Target, immunity protein Imm1 from Streptoalloteichus: MTYALDVYYYRHDDADSDEPTIVRTRAELDSLIDYIASHEQPNPPVLYARERPRRGRRQRPDHQLTFDLSAAADVGALAYLGEDPDEPGENATGAWVTHTELPVGDAPPLYLDKHVPYQFPTSSALPLERVRAALHEFMTTGQRPRCVQWQDWVRS

Starting minibinder, 67 residues: MLKFSDEELEREVKELAESSNLTPSSRSDIFWQIIEKVTGIDPDKFSDEELQEISKELYYYYIKYYF

The predicted pose of the binder on its target:
Amino acid sequence: MTYALDVYYYRHDDADSDEPTIVRTRAELDSLIDYIASHEQPNPPVLYARERPRRGRRQRPDHQLTFDLSAAADVGALAYLGEDPDEPGENATGAWVTHTELPVGDAPPLYLDKHVPYQFPTSSALPLERVRAALHEFMTTGQRPRCVQWQDWVRS
Amino acid sequence: MLKFSDEELEREVKELAESSNLTPSSRSDIFWQIIEKVTGIDPDKFSDEELQEISKELYYYYIKYYF
Repeated sequence: MTYALDVYYYRHDDADSDEPTIVRTRAELDSLIDYIASHEQPNPPVLYARERPRRGRRQRPDHQLTFDLSAAADVGALAYLGEDPDEPGENATGAWVTHTELPVGDAPPLYLDKHVPYQFPTSSALPLERVRAALHEFMTTGQRPRCVQWQDWVRS
Repeated sequence: MLKFSDEELEREVKELAESSNLTPSSRSDIFWQIIEKVTGIDPDKFSDEELQEISKELYYYYIKYYF
């Protein structure tokens, strides 16, 4: 059983749309990743798993996944906002970015937001194969991917 | 050296989180405006390192109040 994903990203043929693309299959996800890898994104894509519950009066998603990548350098990084899987509870919302102990040398900057801007730490950069695997796991589970390592986003 | 009121930053971000019109594209523009308001400085005058510093605090409050 997989989740359908709402994906917000830049499309060169529909640059002004605020509507998400709905991704329902693994093949559609691979096609979307390939598109993003080959078309410059003015800001990083944002993903939501549609079947997850909404929270609060405003009925907002209870999570958010964001990623950036550089196809030329074969790297990417992910950020996850939501409930900590190890500390369930009402106040367990947190933020994490990917982590590796083996950083890619000379990797270009990766961004959480390109316009502000706000960069991922260099220790977040993973091979694109790992980013793709994480995105597929997110589609499968609707949860923070376990196939990659994570570090606290806002703790310094 | 960046200087800003933590209380003012928290207030501005909390007000943003109560908006129903936040999209990925509008988020960046609004964040830029918050930075200018709380620092009193055009963000174009900051280095990337300075913007990184305030962005860390801004995202902390965004996460706290958005969800």

The starting binder met the site with three helices. Helix 1 made backbone hydrogen bonds to target Arg58 and Arg60, and helix 2 reached from target Tyr8 and Val46 to Asn43, Asp113, His115 and Val116. Helix 3 ran past target Pro117 and Tyr118 to a largely nonpolar patch of Leu81, Thr93, Ala95 and Trp153.

All structures and effects on binding were computed, and none was measured. Each design was built on and compared with the best so far, called the template. Substitutions always refer to the binder.

## Design 1

K45D/L51T/Q52N/Y60E reduced predicted binding. In the template, Leu51 rested on target Pro117, Gln52 on target Tyr118 and Tyr60 on target Val154, while Lys45 had no lasting contact. The variant could not be placed reliably on the target, so the loss could not be traced to any one substitution.

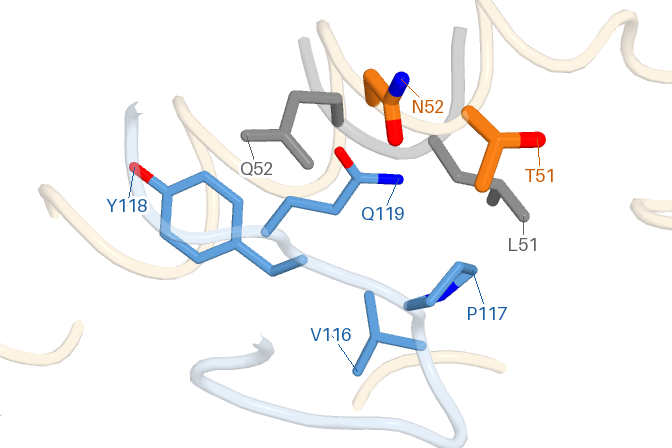
Q52N and L51T beside target Pro117, Tyr118 and Gln119, with old side chains gray, new ones orange and target residues blue. The close-ups each come from a single predicted structure, whose polar contacts are dashed; the description keeps to bonds found in a majority of the models.

## Design 2

Y59H left predicted binding about the same, and the template was kept. Like the tyrosine in helix 3, histidine hydrogen-bonded to target Asp113 and lay against target Tyr118, though it no longer packed against target Trp153. A smaller polar ring apparently covered much of the same role.

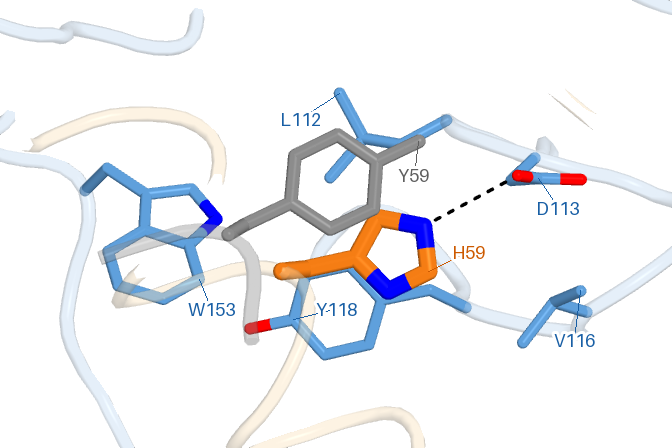
Y59H among target Asp113, Tyr118 and Trp153.

## Design 3

D48N made no appreciable difference to predicted binding and was not adopted. Asp48 in helix 3 only grazed target Pro117, and asparagine found no regular partner, suggesting that this charge mattered little here.

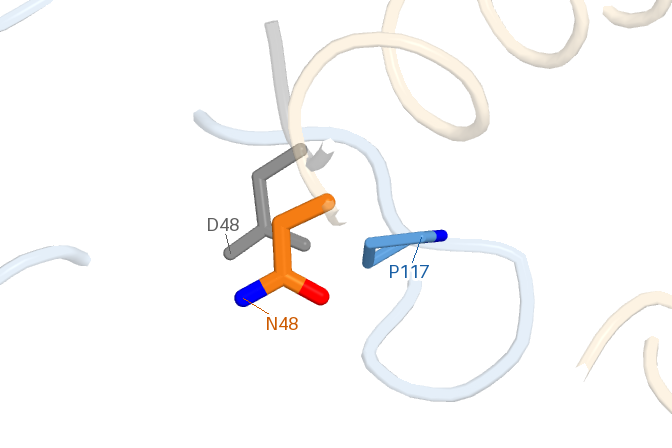
D48N near target Pro117.

## Design 4

L51D/Q52M was expected to hurt binding. It replaced the leucine on target Pro117 and the glutamine that hydrogen-bonded to the backbone of target Gln119. No dependable pose emerged, but a carboxylate beside a nonpolar proline ring was a plausible liability.

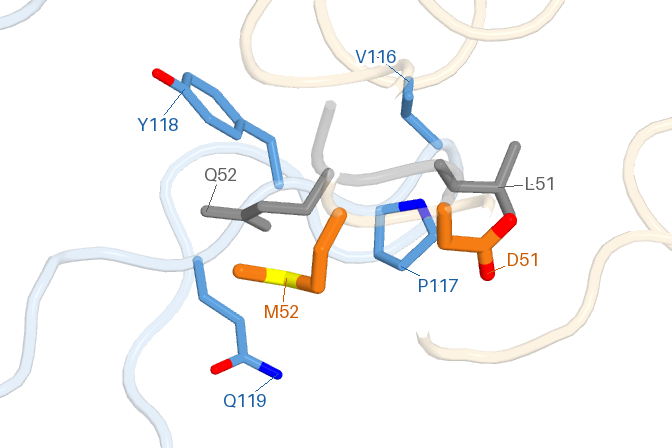
Q52M and L51D, laid onto the earlier design's pose, beside target Pro117, Tyr118 and Gln119.

## Design 5

With Q52M alone, predicted binding was essentially unchanged, and the template stayed. Methionine gave up the hydrogen bond but packed against target Pro117 and Gln119. This tolerance pointed to L51D as the damaging part of design 4.

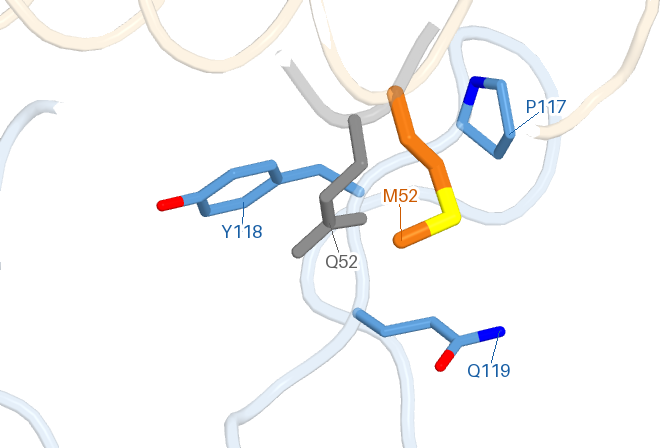
Q52M with target Pro117, Tyr118 and Gln119.

## Design 6

Predicted binding fell with S28D. Ser28 in helix 2 had hydrogen-bonded to target Asn43 and Asp113 while touching target His115. The variant's placement was uncertain; probably, swapping a hydroxyl donor for a carboxylate set up repulsion with target Asp113.

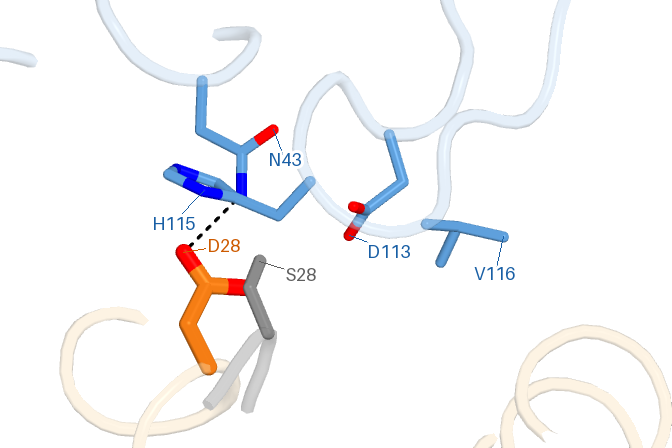
S28D near target Asn43, Asp113 and His115.

## Design 7

S19D/T23L/Y59Q/Y65F was roughly neutral for predicted binding and was set aside. Gln59 traded the tyrosine's hydrogen bond to target Asp113 for bonds to target Tyr118 and Trp153, still packing against both. Asp19 lost the serine's backbone bond to target Arg60, and Leu23 and Phe65 only brushed the target. Gains and losses may have cancelled.

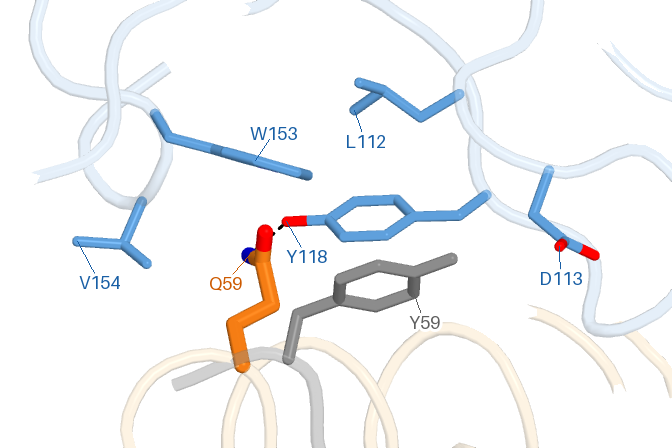
Y59Q with target Asp113, Tyr118 and Trp153.

## Design 8

R27K/Y59Q lowered predicted binding. Arg27 in helix 2 had lightly touched target Gln64, Leu112 and Asp113, and the variant gave no trustworthy pose for comparison. Since Gln59 had been tolerated in design 7, suspicion fell on the shorter lysine, although the other substitutions there could have masked a cost of Y59Q.

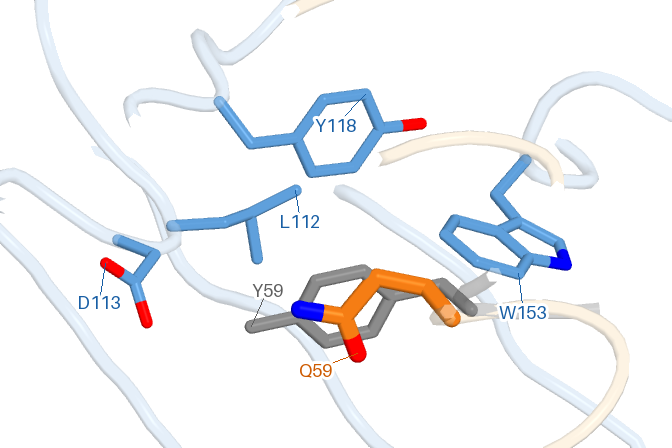
Y59Q near target Leu112, Asp113, Tyr118 and Trp153.

## Design 9

I63K was expected to weaken binding. Ile63 in helix 3 had nestled against target Leu81, Ala95 and Trp153. The lysine variant had no well-defined placement, consistent with the cost of burying a charge in a hydrophobic patch.

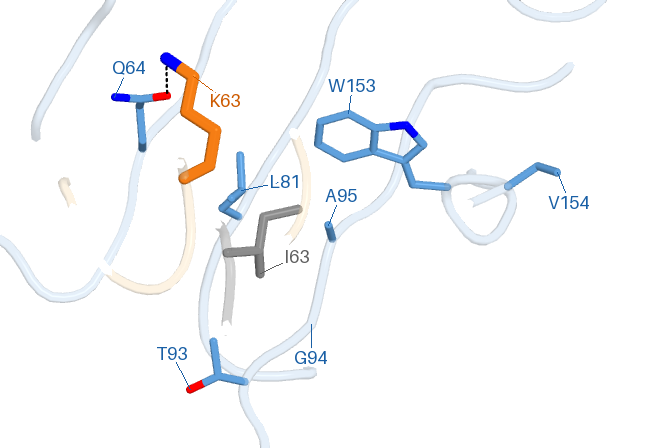
I63K facing target Leu81, Ala95 and Trp153.

## Design 10

L51T greatly improved predicted binding and became the template. Threonine kept the leucine's packing against target Pro117 and added a hydrogen bond to the backbone of target Val116. A small, neutral side chain with both a methyl and a hydroxyl seemed to suit this loop better than leucine or charged aspartate.

Elsewhere, binder Asn21 gained hydrogen bonds to target Arg58 and Arg60, and binder Ile35 met target Val116, while binder Ser28 and Gln52 lost some contacts. Design 1 had also contained L51T, so its other substitutions presumably overrode the benefit.

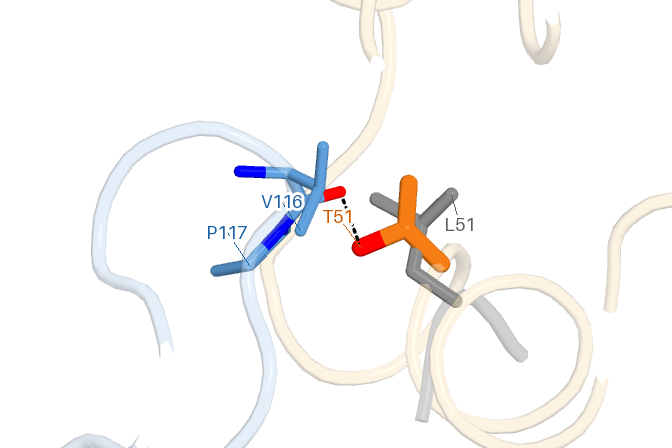
L51T beside target Val116 and Pro117.

## Design 11

L16I/T23K/S26L/E57Q sharply reduced predicted binding. Lys23 formed a salt bridge with target Asp18, where threonine had hydrogen-bonded, but Gln57 lost the glutamate's bridge to target Arg155. Binder positions 16 and 26 had marginal contact at most, before and after. Binder Asn21 and Ser55 also lost bonds to the target backbone. No single cause was isolated.

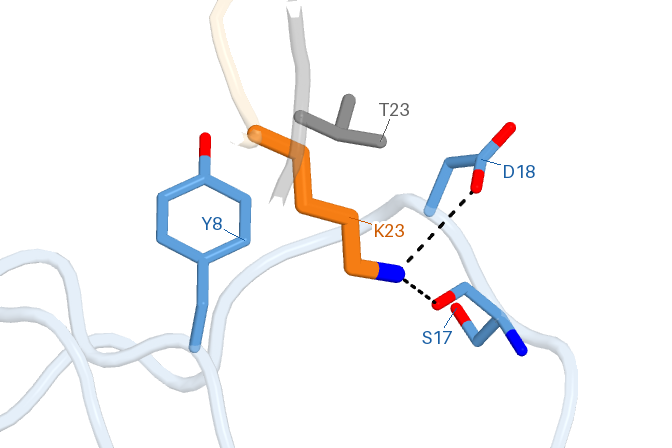
T23K near target Tyr8, Ser17 and Asp18.

## Design 12

S20Q/W32Y/Q52M/Y66Q was expected to hurt binding badly. Binder Ser20 and Tyr66 had both held target Arg60 through their backbones, with the tyrosine also packed against it, and Trp32 had leaned on target His115. Disturbing the surroundings of that arginine was one possible cause, but no reliable pose was available to check. Q52M had been harmless alone on the earlier template.

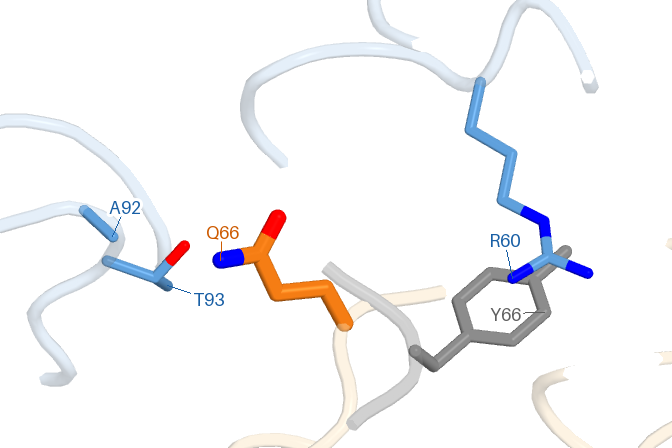
Y66Q, laid onto the earlier design's pose, with target Arg60, Ala92 and Thr93.

## Design 13

Predicted binding dropped steeply with S20K/D48L. Lys20 lost the serine's backbone hydrogen bond to target Arg60. Leu48 stayed against target Pro117 but could not make the aspartate's hydrogen bond to target Tyr111. Either might have mattered, though a positive charge near the target's arginines seemed a poor match, and Ser20 had also been replaced in design 12.

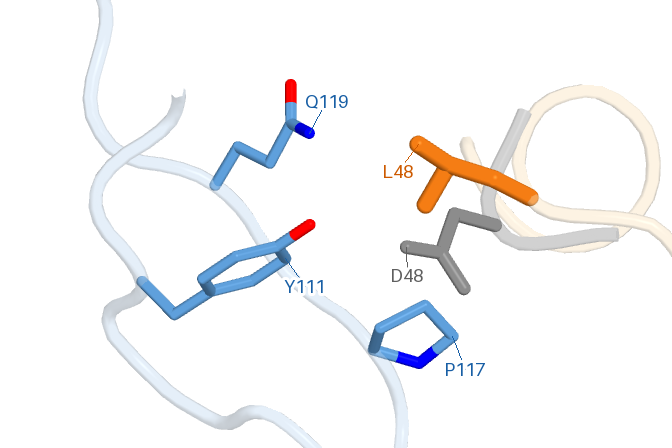
D48L with target Tyr111, Pro117 and Gln119.

## Design 14

I63L/F67Y caused a large loss of predicted binding. Leu63 still touched target Leu81 and Ala95 but no longer target Trp153. At the binder's C-terminus, Tyr67 gained hydrogen bonds to target Tyr48, Gln64 and Arg55 and gave up packing against target Thr93. Close nonpolar fit appeared to matter more here than added hydrogen bonds, although the substitutions were not tested separately.

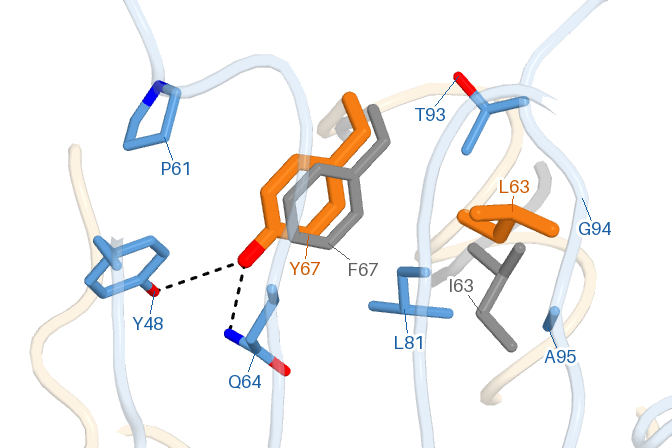
F67Y and I63L among target Tyr48, Gln64, Leu81, Thr93 and Ala95.

## Design 15

N21D/E57K was expected to help binding, and both substitutions entered the template. In the loop after helix 1, Asp21 replaced the asparagine's hydrogen bonds with salt bridges to target Arg58 and Arg60. Lys57 lost the glutamate's bridge to target Arg155 and found no other partner. Charge pairing by Asp21 was the likelier source of the gain, though it was not isolated. The bridge to target Arg155 seemed dispensable, making it a weak explanation for design 11.

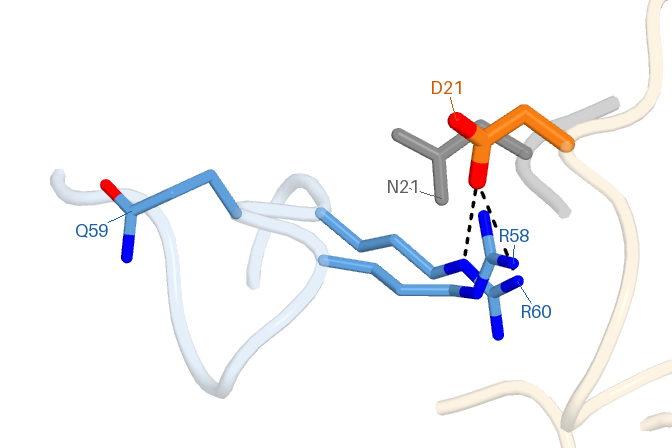
N21D beside target Arg58, Gln59 and Arg60.

## Design 16

With A17L/S19K/R27I/Y59M, predicted binding was reduced. Ile27 lost the arginine's hydrogen bond to target Gln64. Met59 lay against target Tyr118 and Val154, without the tyrosine's contacts to target Asp113 and Trp153. Leu17 and Lys19 still made backbone bonds, but binder Asp21 lost its salt bridges, perhaps because of the nearby lysine. Several of these losses could have contributed.

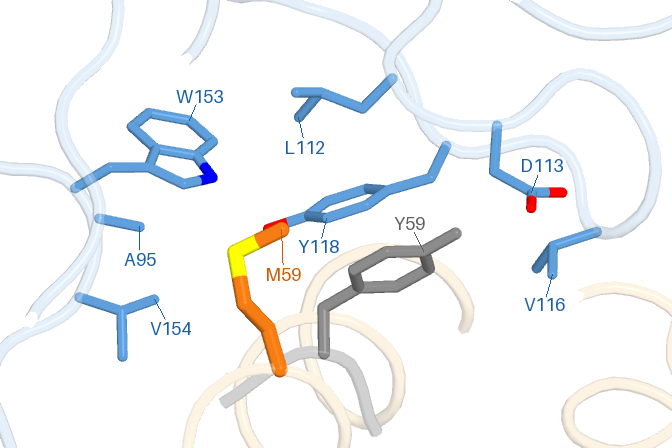
Y59M among target Asp113, Tyr118, Trp153 and Val154.

## Design 17

Predicted binding improved with W32R/P43V/D48L/Y62D, and all four were carried forward. Arg32 in helix 2 packed against target His115, as tryptophan had, and also hydrogen-bonded to its backbone, a plausible advantage of a long side chain with a polar tip. Val43 and Leu48 only skimmed the target, and Asp62 lost the tyrosine's bond to target Gln64. Binder Ser25 and Ser28 gained bonds to target Tyr10 and His115, respectively.

The credit belonged to the set as a whole. The presence of D48L here strengthened the case against S20K in design 13.

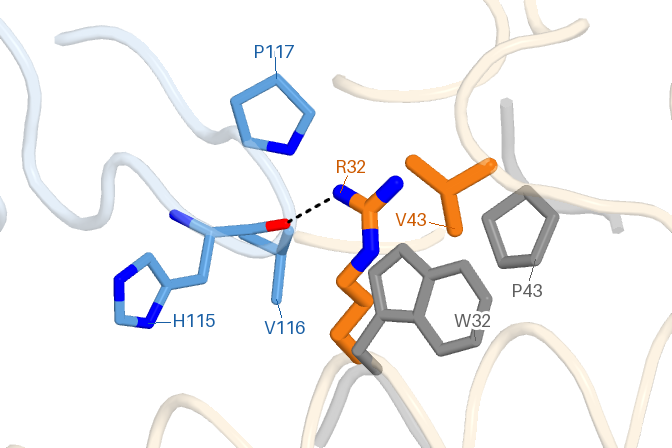
W32R and P43V near target His115, Val116 and Pro117.

## Design 18

A17V/Y59M was expected to hurt binding. Val17 preserved the backbone bond to target Arg60, whereas Met59 again lost target Asp113 and Trp153, settling against target Leu112, Tyr118 and Val154. Histidine and glutamine had each been tolerated at least once at binder position 59, so methionine's lack of a side-chain hydrogen-bond donor was a reasonable suspect, though A17V was not excluded.

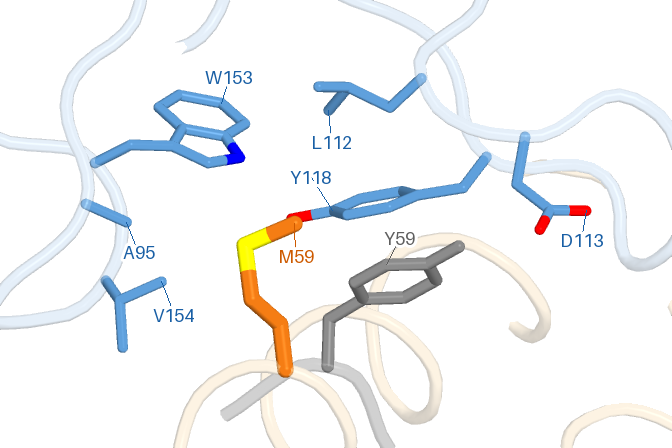
Y59M with target Leu112, Asp113, Tyr118, Trp153 and Val154.

## Design 19

E18R/D21E/S25N/Y66F left predicted binding much as it was, and the template was retained. Glu21 formed a salt bridge with target Arg58 instead of Arg60, and Asn25 kept a hydrogen bond to target Tyr10 while exchanging target Asp16 for Asn43. Arg18 retained the backbone bond to target Arg58, and Phe66 still lay against target Arg60. Each replacement seemed to preserve its predecessor's role.

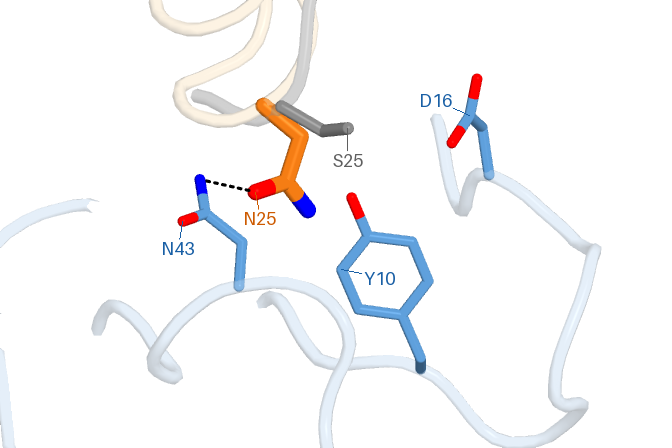
S25N near target Tyr10, Asp16 and Asn43.

## Final design

Design 17 was the best overall. It carried N21D/W32R/P43V/D48L/L51T/E57K/Y62D and had a confidently modelled interface, with predicted binding far better than at the start.

Final sequence: MLKFSDEELEREVKELAESSDLTPSSRSDIFRQIIEKVTGIDVDKFSLEETQEISKKLYYYDIKYYF

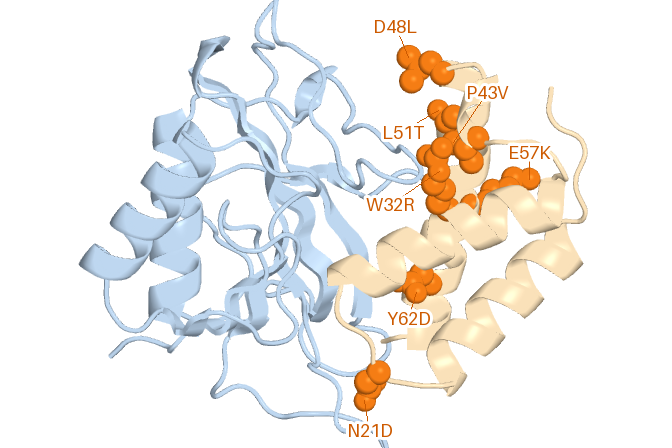
The final complex, with the target pale blue, the binder pale orange and side chains that differ from the start as orange spheres.

## What the predictions favored

Along helix 3, the clearest preference was for threonine at binder position 51, a small, neutral side chain against target Pro117. Position 59 suited a residue that could both pack and hydrogen-bond near target Asp113 and Tyr118, with histidine about as good as tyrosine. Binder Ile63 and Phe67 supplied the nonpolar fit around target Leu81, Thr93 and Trp153.

In helix 2, the predictions favored serine at position 28, hydrogen-bonded to target Asn43 and Asp113. Evidence from grouped substitutions also supported binder Arg32 against target His115, and Ser20 followed by an acidic residue at 21 facing target Arg58 and Arg60.

The predictions argued against aspartate at binder positions 28 and 51, lysine at 63 and, less certainly, lysine at 20, methionine at 59 and replacement of Arg27. Even the conservative pair I63L/F67Y was costly, and new hydrogen bonds or salt bridges did not ensure better predicted binding when existing contacts were lost along the way.